Client: My target is a NIPSNAP domain-containing protein from Alphaproteobacteria, possibly just one domain of it, and my binder is a nanobody.

Target sequence: MPHYQTELYSAKPAWLALSRQGRQQFFTAIGSAMPALSALGVELITFGKVDQSKLHAASQTFFAVWRCPDATALEALVSGIAQSGWHEYFDTINAGGKGTDFAGHLTQLGEAA

Starting nanobody: EVQLVESGGGLVQPGGSLRLSCAASGVTSSINAMGWFRQAPGKGREFVATHARLPDGTRTNYADSVKGRFTISRDNAGNSVYLQMNSLRAEDTAVYYCLFVELRGGRLRLIDAYWGQGTQVTVSS

Computed backbone of the complex, before any changes:
């Protein structure tokens, strides 16, 4: 019953204005929060730069994909990221929810109102 | 405030066993996780094992380097976590830290992670 969170994000002016030292301090703070998420079973699957050359590519610069064991862990991830100060520095769009299989998803699409 | 007391470290020969204990006080949520991290001299703190109590059940996870040798468990009350370490190797030498994290109202706060003082494990012939 895994839940997944996809993030798409781009740097804000506040991030662009930070010195190298300021950015490093923020990375250190993020790193120190990761053990709590790992203890809850949250897994960072991957992340990278959006390939802007692809059809219907997102306008955001970066992406990350997370796997959570359930909805409670997904909420903890969302709240943890917000608490970290992330949104001061990155404009972020989230798409997260309970995963399903191919047949289950076709059912979801077929029932869309 | 959550406080953690670790115990069980010591000196042991390669191939030996130790059992670490961590007792939590001040726990307020049934949705929480307890686990172990370790730090060898000159290295960063690394994940060892975790035991999480989530609404849809309990989960355990282990670092690849300890799978099959270490077992994490909790007492029935859930306030203490144990790490049974078997087949110890020299590379297991480190300070072992207990971590406790809890969710209140389903949310993780910046101060929701609590660390113990650490207990030394030394594997040497």
């Amino acid at each position: 019953m895994p839940h997944y969170q996809t993030e798409l994000y781009s740097a804000k002016p506040a991030w662009l204005a930070l010195s190298r030292q300021g950015r490093q301090q923020f990375f250190t703070a993020i790193g120190s929060a990761m053990p709590a998420l790992s203890a809850l079973g949250v897994e960072l699957i991957t992340f990278g730069k959006v390939d802007q050359s692809k059809l219907h590519a997102a306008s955001q610069t970066f992406f990350a994909v997370w796997r959570c064991p359930d909805a409670t862990a997904l909420e903890a991830l969302v709240s943890g990221i917000a608490q970290s100060g992330w949104h001061e520095y990155f404009d972020t769009i989230n798409a997260g929810g309970k995963g399903t299989d191919f047949a289950g998803h076709l059912t979801q699409l077929g029932e869309a109102a | 405030e959550v406080q953690l007391v670790e115990s069980g470290g010591g000196l042991v020969q390669p191939g030996g066993s130790l059992r670490l204990s961590c007792a939590a006080s001040g726990v307020t949520s049934s949705i929480n996780a307890m686990g172990w991290f370790r730090q060898a001299p000159g290295k960063g703190r690394e994940f060892v094992a975790t035991h999480a109590r989530l609404p849809d059940g309990t989960r355990t996870n282990y670092a690849d380097s300890v799978k099959g040798r270490f077992t994490i468990s909790r007492d029935n009350a859930g306030n203490s976590v144990y790490l049974q370490m078997n087949s110890l190797r020299a590379e297991d030498t480190a300070v072992y830290y207990c971590l406790f994290v809890e969710l209140r109202g389903g949310r993780l706060r910046l101060i929701d992670a609590y660390w113990g003082q650490g207990t030394q494990v030394t594997v040497s012939s």

What is the site like?

Consultant: It is mainly two helical stretches of the target, S32 to L40 and A71 to Q83, rich in alanine and leucine, plus loop residues G41, P69 and D70. Numbering is sequential along each chain, with no antibody scheme. All structures and binding effects here are computed predictions rather than measurements.

Client: What does the nanobody mutation A33H do? That CDR1 alanine rests against target A39 and L40.

Consultant: Predicted affinity decreases sharply, and no reliable binding mode emerges. The histidine ring is probably too big for this close fit. The starting design remains the running best.

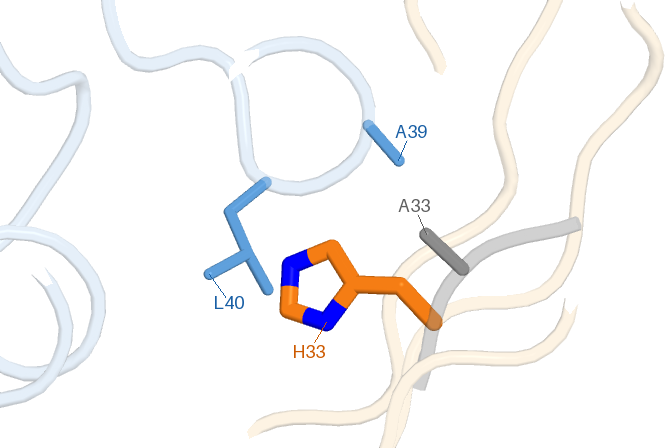
A33H beside target A39 and L40, with the old side chain gray, the new one orange and target residues blue. The close-ups each come from a single predicted structure, whose polar contacts are dashed; the text goes by what most predictions agree on, which may be fewer bonds.

Client: And A113Q in CDR3, where alanine only grazes target A36?

Consultant: Predicted affinity increases, making this the running best. Glutamine lies against A36 and hydrogen-bonds to the target backbone at S32 and A36. Its length and amide tip likely exploit polar groups that alanine cannot reach.

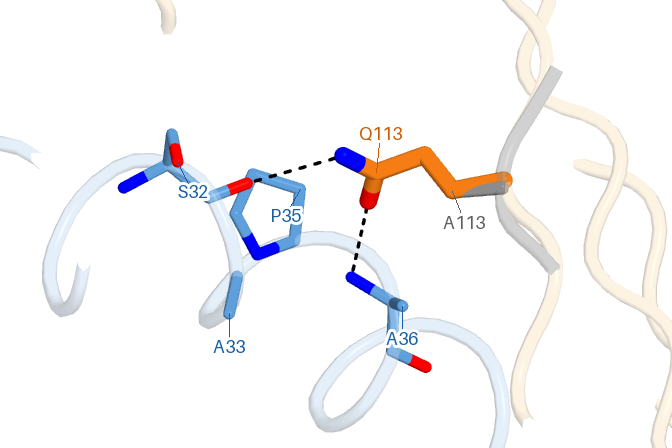
A113Q with target S32, A33, P35 and A36.

Client: What about L99K/R109K in CDR3? L99 contacts target P35, while R109 has a salt bridge to target E75 and a backbone hydrogen bond to Q83.

Consultant: There is a large decrease in predicted affinity, with no dependable placement. R109K keeps its charge, so I suspect the lysine introduced beside nonpolar P35, though the pair cannot be separated.

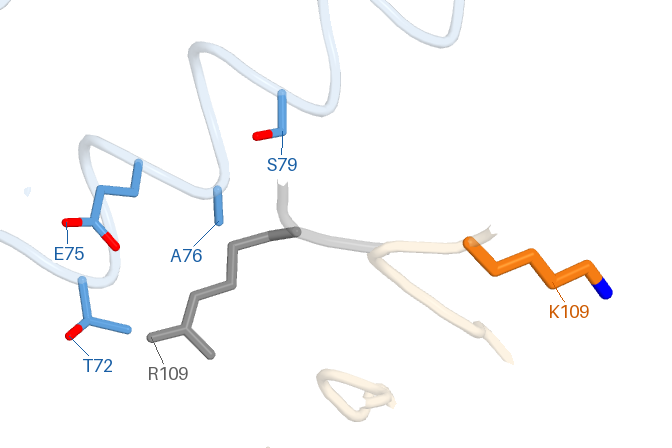
R109K overlaid on the earlier pose, with target T72, E75, A76 and S79.

Client: How does G57I/R109L fare? G57 in CDR2 has no lasting contact, and R109 holds that salt bridge.

Consultant: Predicted affinity increases, and both mutations join the running best. I57 brushes target P69 and D70. L109 gives up the salt bridge but lies against target E75 and A76, keeping the backbone bond to Q83. Added nonpolar contact may outweigh the lost charge pair.

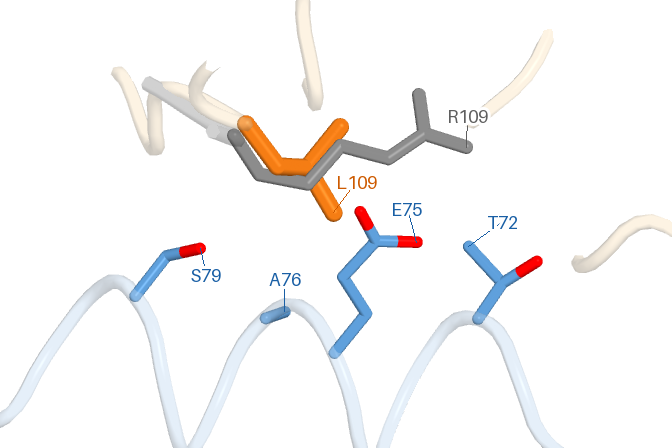
R109L with target T72, E75, A76 and S79.

Client: Consider L54Y/L99W. L54 in CDR2 covers target P69 and D70, and L99 meets P35.

Consultant: This design sharply decreases predicted affinity, and its position on the target is uncertain. Either aromatic ring could crowd a space that leucine fits.

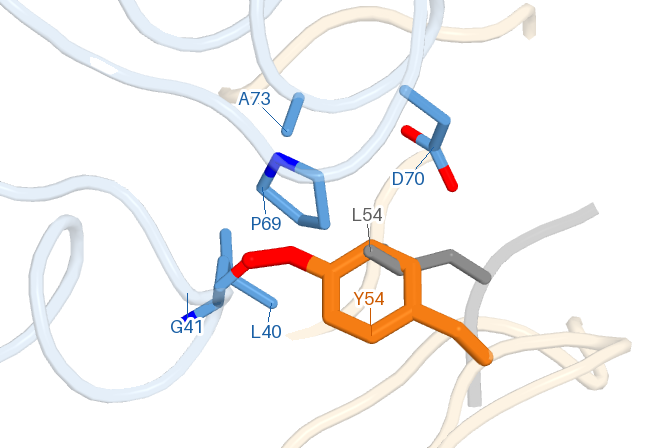
L54Y with target L40, G41, P69, D70 and A73.

Client: What happens with G105R/L109M? G105 in CDR3 makes no consistent contact, and L109 touches target E75, A76 and Q83.

Consultant: The pair increases predicted affinity and becomes part of the running best. R105 forms a salt bridge with E75, flexible M109 adds target T72 to leucine's contacts, and I57 settles against target P69. The design plausibly benefits from having both a charge pair and nonpolar cover on this helix.

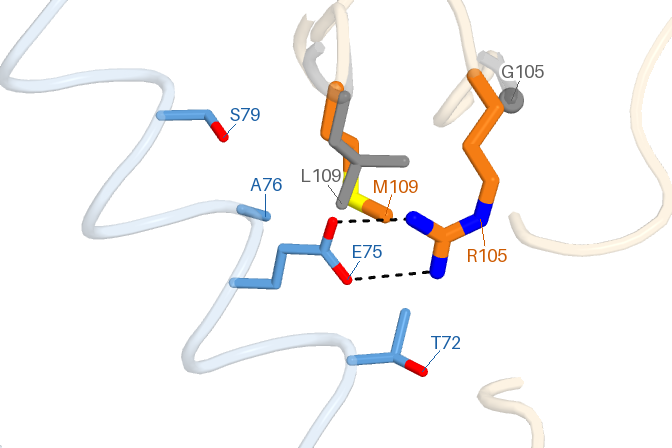
G105R/L109M with target T72, E75, A76 and S79.

Client: And A33L/L99R, replacing the alanine against target A39 and L40 and the leucine against P35?

Consultant: Predicted affinity decreases steeply, leaving no trustworthy model of the complex. Extra bulk at 33 or charge at 99 could each be responsible.

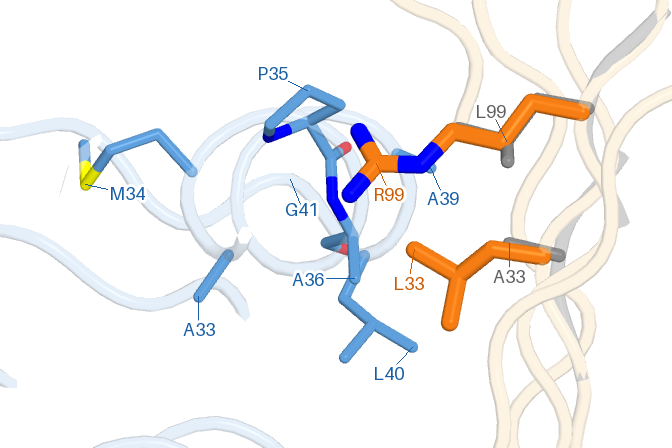
A33L/L99R overlaid on the earlier pose, with target residues including P35, A39 and L40.

Client: Take R59W/M109N. R59 in CDR2 skims target P69, while M109 spans T72, E75 and A76 and bonds to Q83 through its backbone.

Consultant: Predicted affinity decreases. W59 contacts target G41 and P69, and R105 gains a hydrogen bond to T72, but N109 retains only the backbone bond. L103 also loses target L40, and Q113 its bond to A36. Short, polar asparagine seems a poor substitute for methionine, although tryptophan may contribute.

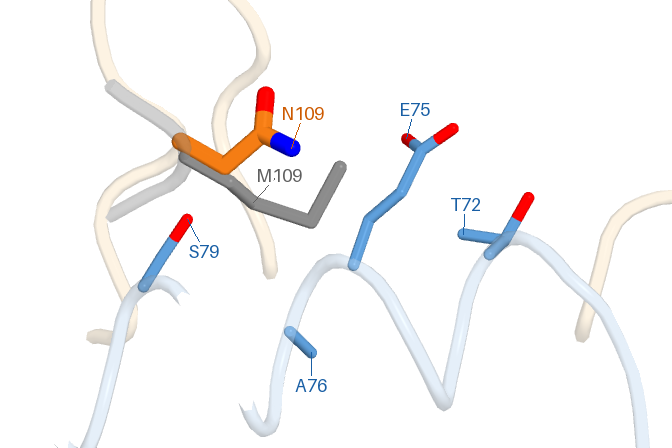
M109N with target T72, E75, A76 and S79.

Client: What of V101W/L103H in CDR3? V101 touches target A36 and L40, and L103 touches L40 and A76.

Consultant: The result is a large decrease in predicted affinity, without a credible binding mode. These residues cover a nonpolar patch across both helices, where tryptophan may be too large and histidine too polar.

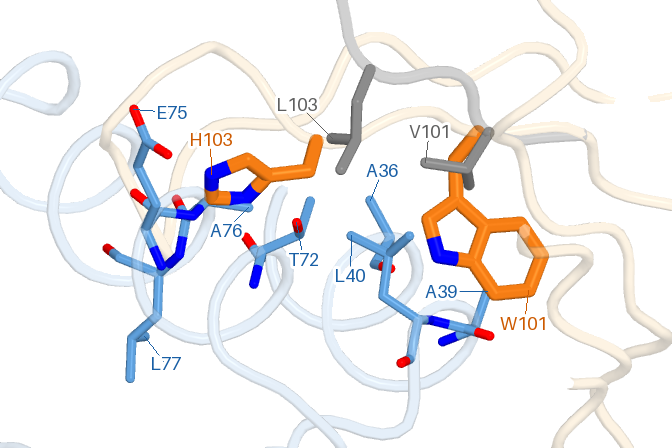
V101W/L103H overlaid on the earlier pose, with target residues including A36, L40 and A76.

Client: Then D56H/L103D? D56 in CDR2 lies against target D70, with a backbone hydrogen bond despite their like charges. L103 bridges L40 and A76.

Consultant: Predicted affinity decreases greatly, and the nanobody cannot be placed reliably. Burying aspartate against leucine and alanine is probably costly, and could mask any benefit from removing the repulsion at 56.

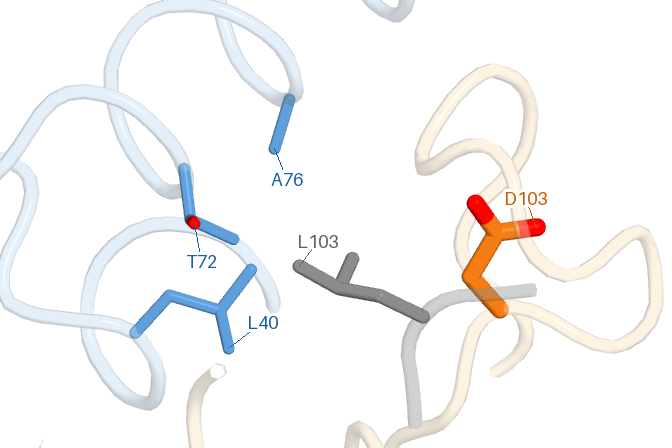
L103D with target L40, T72 and A76.

Client: How about I57G/M109P? I57 now rests on target P69 and D70, and M109 on T72, E75 and A76.

Consultant: Here predicted affinity decreases. Glycine loses the loop contacts. Proline touches target E75 and S79, with its backbone bond going to S79, while I111 takes up a backbone bond to Q83. Reduced nonpolar cover at both positions is a likely cause.

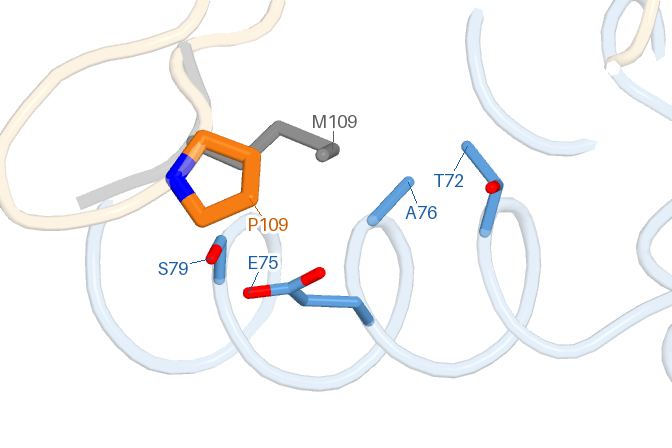
M109P with target T72, E75, A76 and S79.

Client: And L108D/L110Q in CDR3? L108 now leans on target Q83, which L110 hardly reaches.

Consultant: Predicted affinity is essentially unchanged, so the running best stays. Both new residues only graze Q83. These positions probably sit at the exposed rim, where polar groups can remain in water.

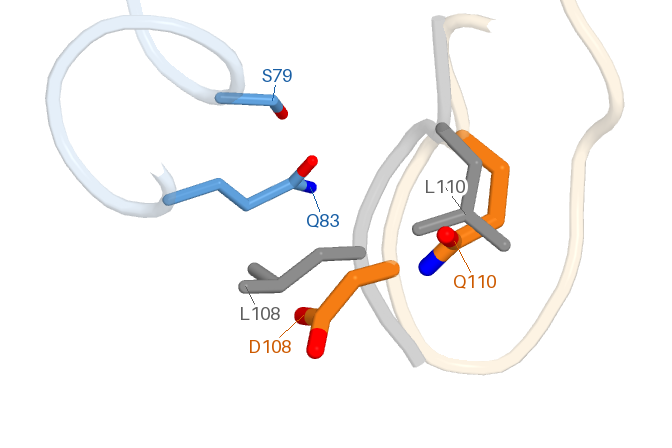
L108D/L110Q with target S79 and Q83.

Client: What does L103M do alone, given leucine's contacts with target L40 and A76?

Consultant: It decreases predicted affinity. Methionine keeps L40 but trades A76 for T72. Since both side chains are nonpolar, leucine's branched shape appears to matter.

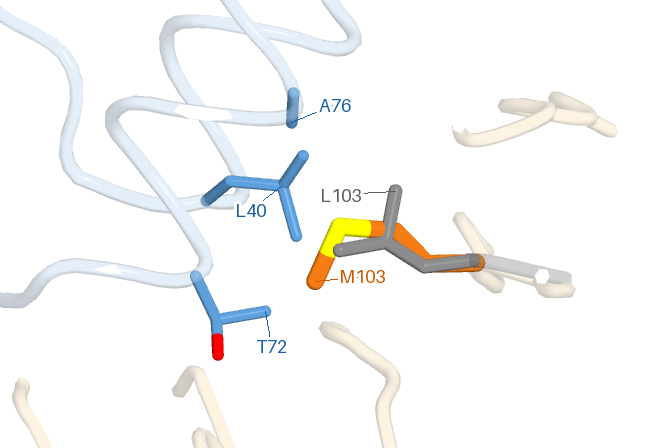
L103M with target L40, T72 and A76.

Client: Suppose we take L54W/L110T, with L54 on target P69 and D70, and L110 just brushing Q83.

Consultant: Predicted affinity decreases. W54 contacts target L40, D70 and T72 and hydrogen-bonds to D70, while R59 gains a salt bridge there. However, A52 loses L40, P55 loses T72, and D56 loses its backbone bond. T110 stays marginal, so the large ring displacing its CDR2 neighbours is the likelier cause.

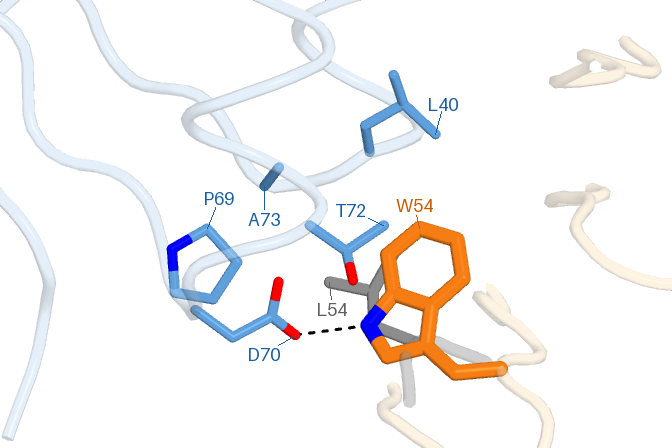
L54W with target L40, P69, D70, T72 and A73.

Client: What about L54V/V101R, changing the leucine on target P69 and D70 and the valine on A36 and L40?

Consultant: Predicted affinity decreases drastically, and no convincing arrangement appears. Valine may be too short at 54, while arginine brings bulk and charge to the nonpolar patch.

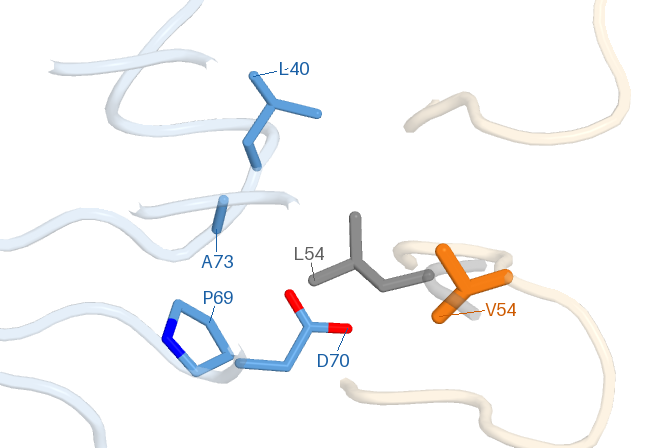
L54V overlaid on the earlier pose, with target L40, P69, D70 and A73.

Client: And L54F/I57V, where both original residues contact target P69 and D70?

Consultant: That gives a decrease in predicted affinity. F54 touches target L40 and D70, V57 only skims D70, and both leave P69. R59 gains a hydrogen bond to the P69 backbone, but A52 loses L40 and D56 its backbone bond. As with tryptophan, the ring seems to rearrange CDR2.

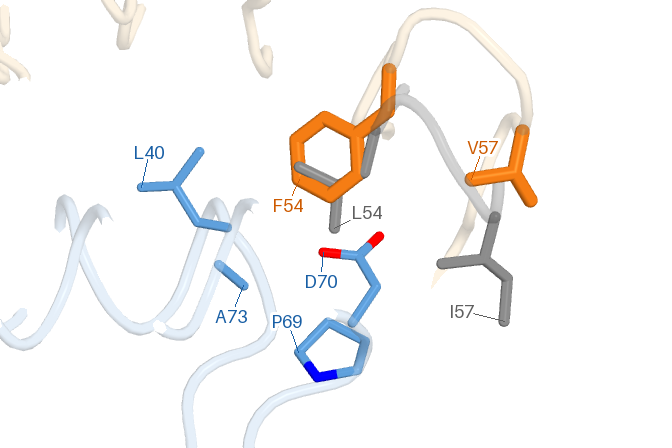
L54F/I57V with target L40, P69, D70 and A73.

Client: How does A33V/M109N behave? A33 meets target A39 and L40, and M109 meets T72, E75, A76 and Q83.

Consultant: Predicted affinity decreases sharply. V33 keeps alanine's partners and R59 gains a salt bridge to target D70, but T50 loses its hydrogen bond to A39, A52 loses L40, and L54 loses P69. N109 has only a backbone bond to target S79. The earlier design containing M109N suffers less, hinting that even valine crowds position 33.

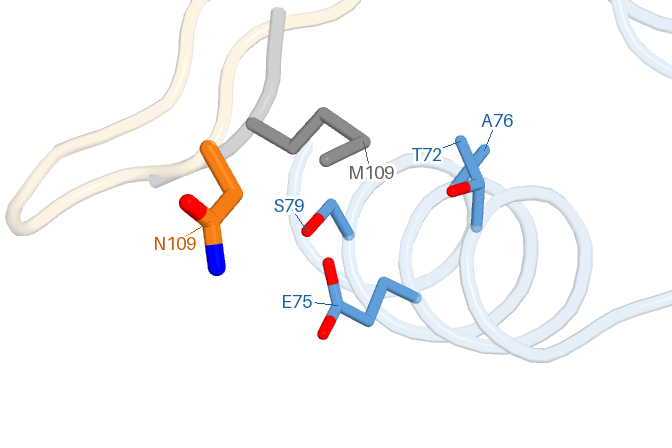
M109N with target T72, E75, A76 and S79.

Client: Which design is best overall?

Consultant: The one carrying G57I/G105R/R109M/A113Q. Its predicted affinity is far higher than at the start, and its interface is confidently modelled.

Final nanobody: EVQLVESGGGLVQPGGSLRLSCAASGVTSSINAMGWFRQAPGKGREFVATHARLPDITRTNYADSVKGRFTISRDNAGNSVYLQMNSLRAEDTAVYYCLFVELRRGRLMLIDQYWGQGTQVTVSS

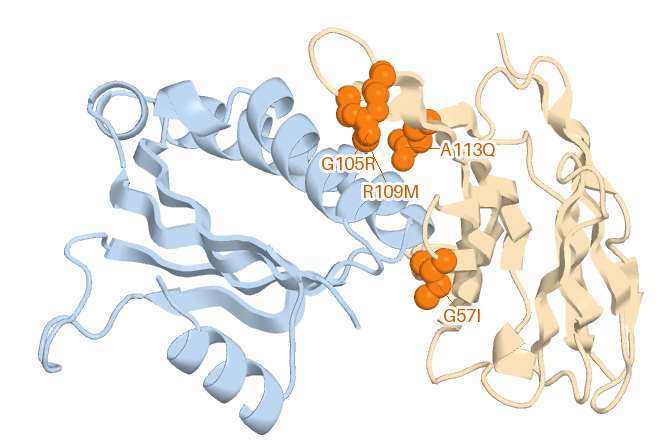
The final complex, with the target pale blue, the nanobody pale orange and side chains that differ from the start as orange spheres.

Client: So what does this target want from a binder?

Consultant: The predictions favor a close nonpolar fit over target P35, A36, A39, L40 and A76. On the nanobody, that means tiny A33, aliphatic L99 and V101, and branched L103, with framework F37 and W115 also against P35. L54 and I57 suit the target's P69 and D70 loop, and M109 suits the helix face from T72 to A76.

Polar groups are favored where they have partners: Q113 and T50 with the target backbone, and R105 with target E75. Nanobody positions 108 and 110 appear tolerant.

The predictions argue against enlarging 33, putting charge or rings at 99, 101 or 103, using aromatics at 54, and placing asparagine or proline at 109. Most of that advice rests on paired mutations, so the evidence is clearest for A113Q and for keeping A33 and L103.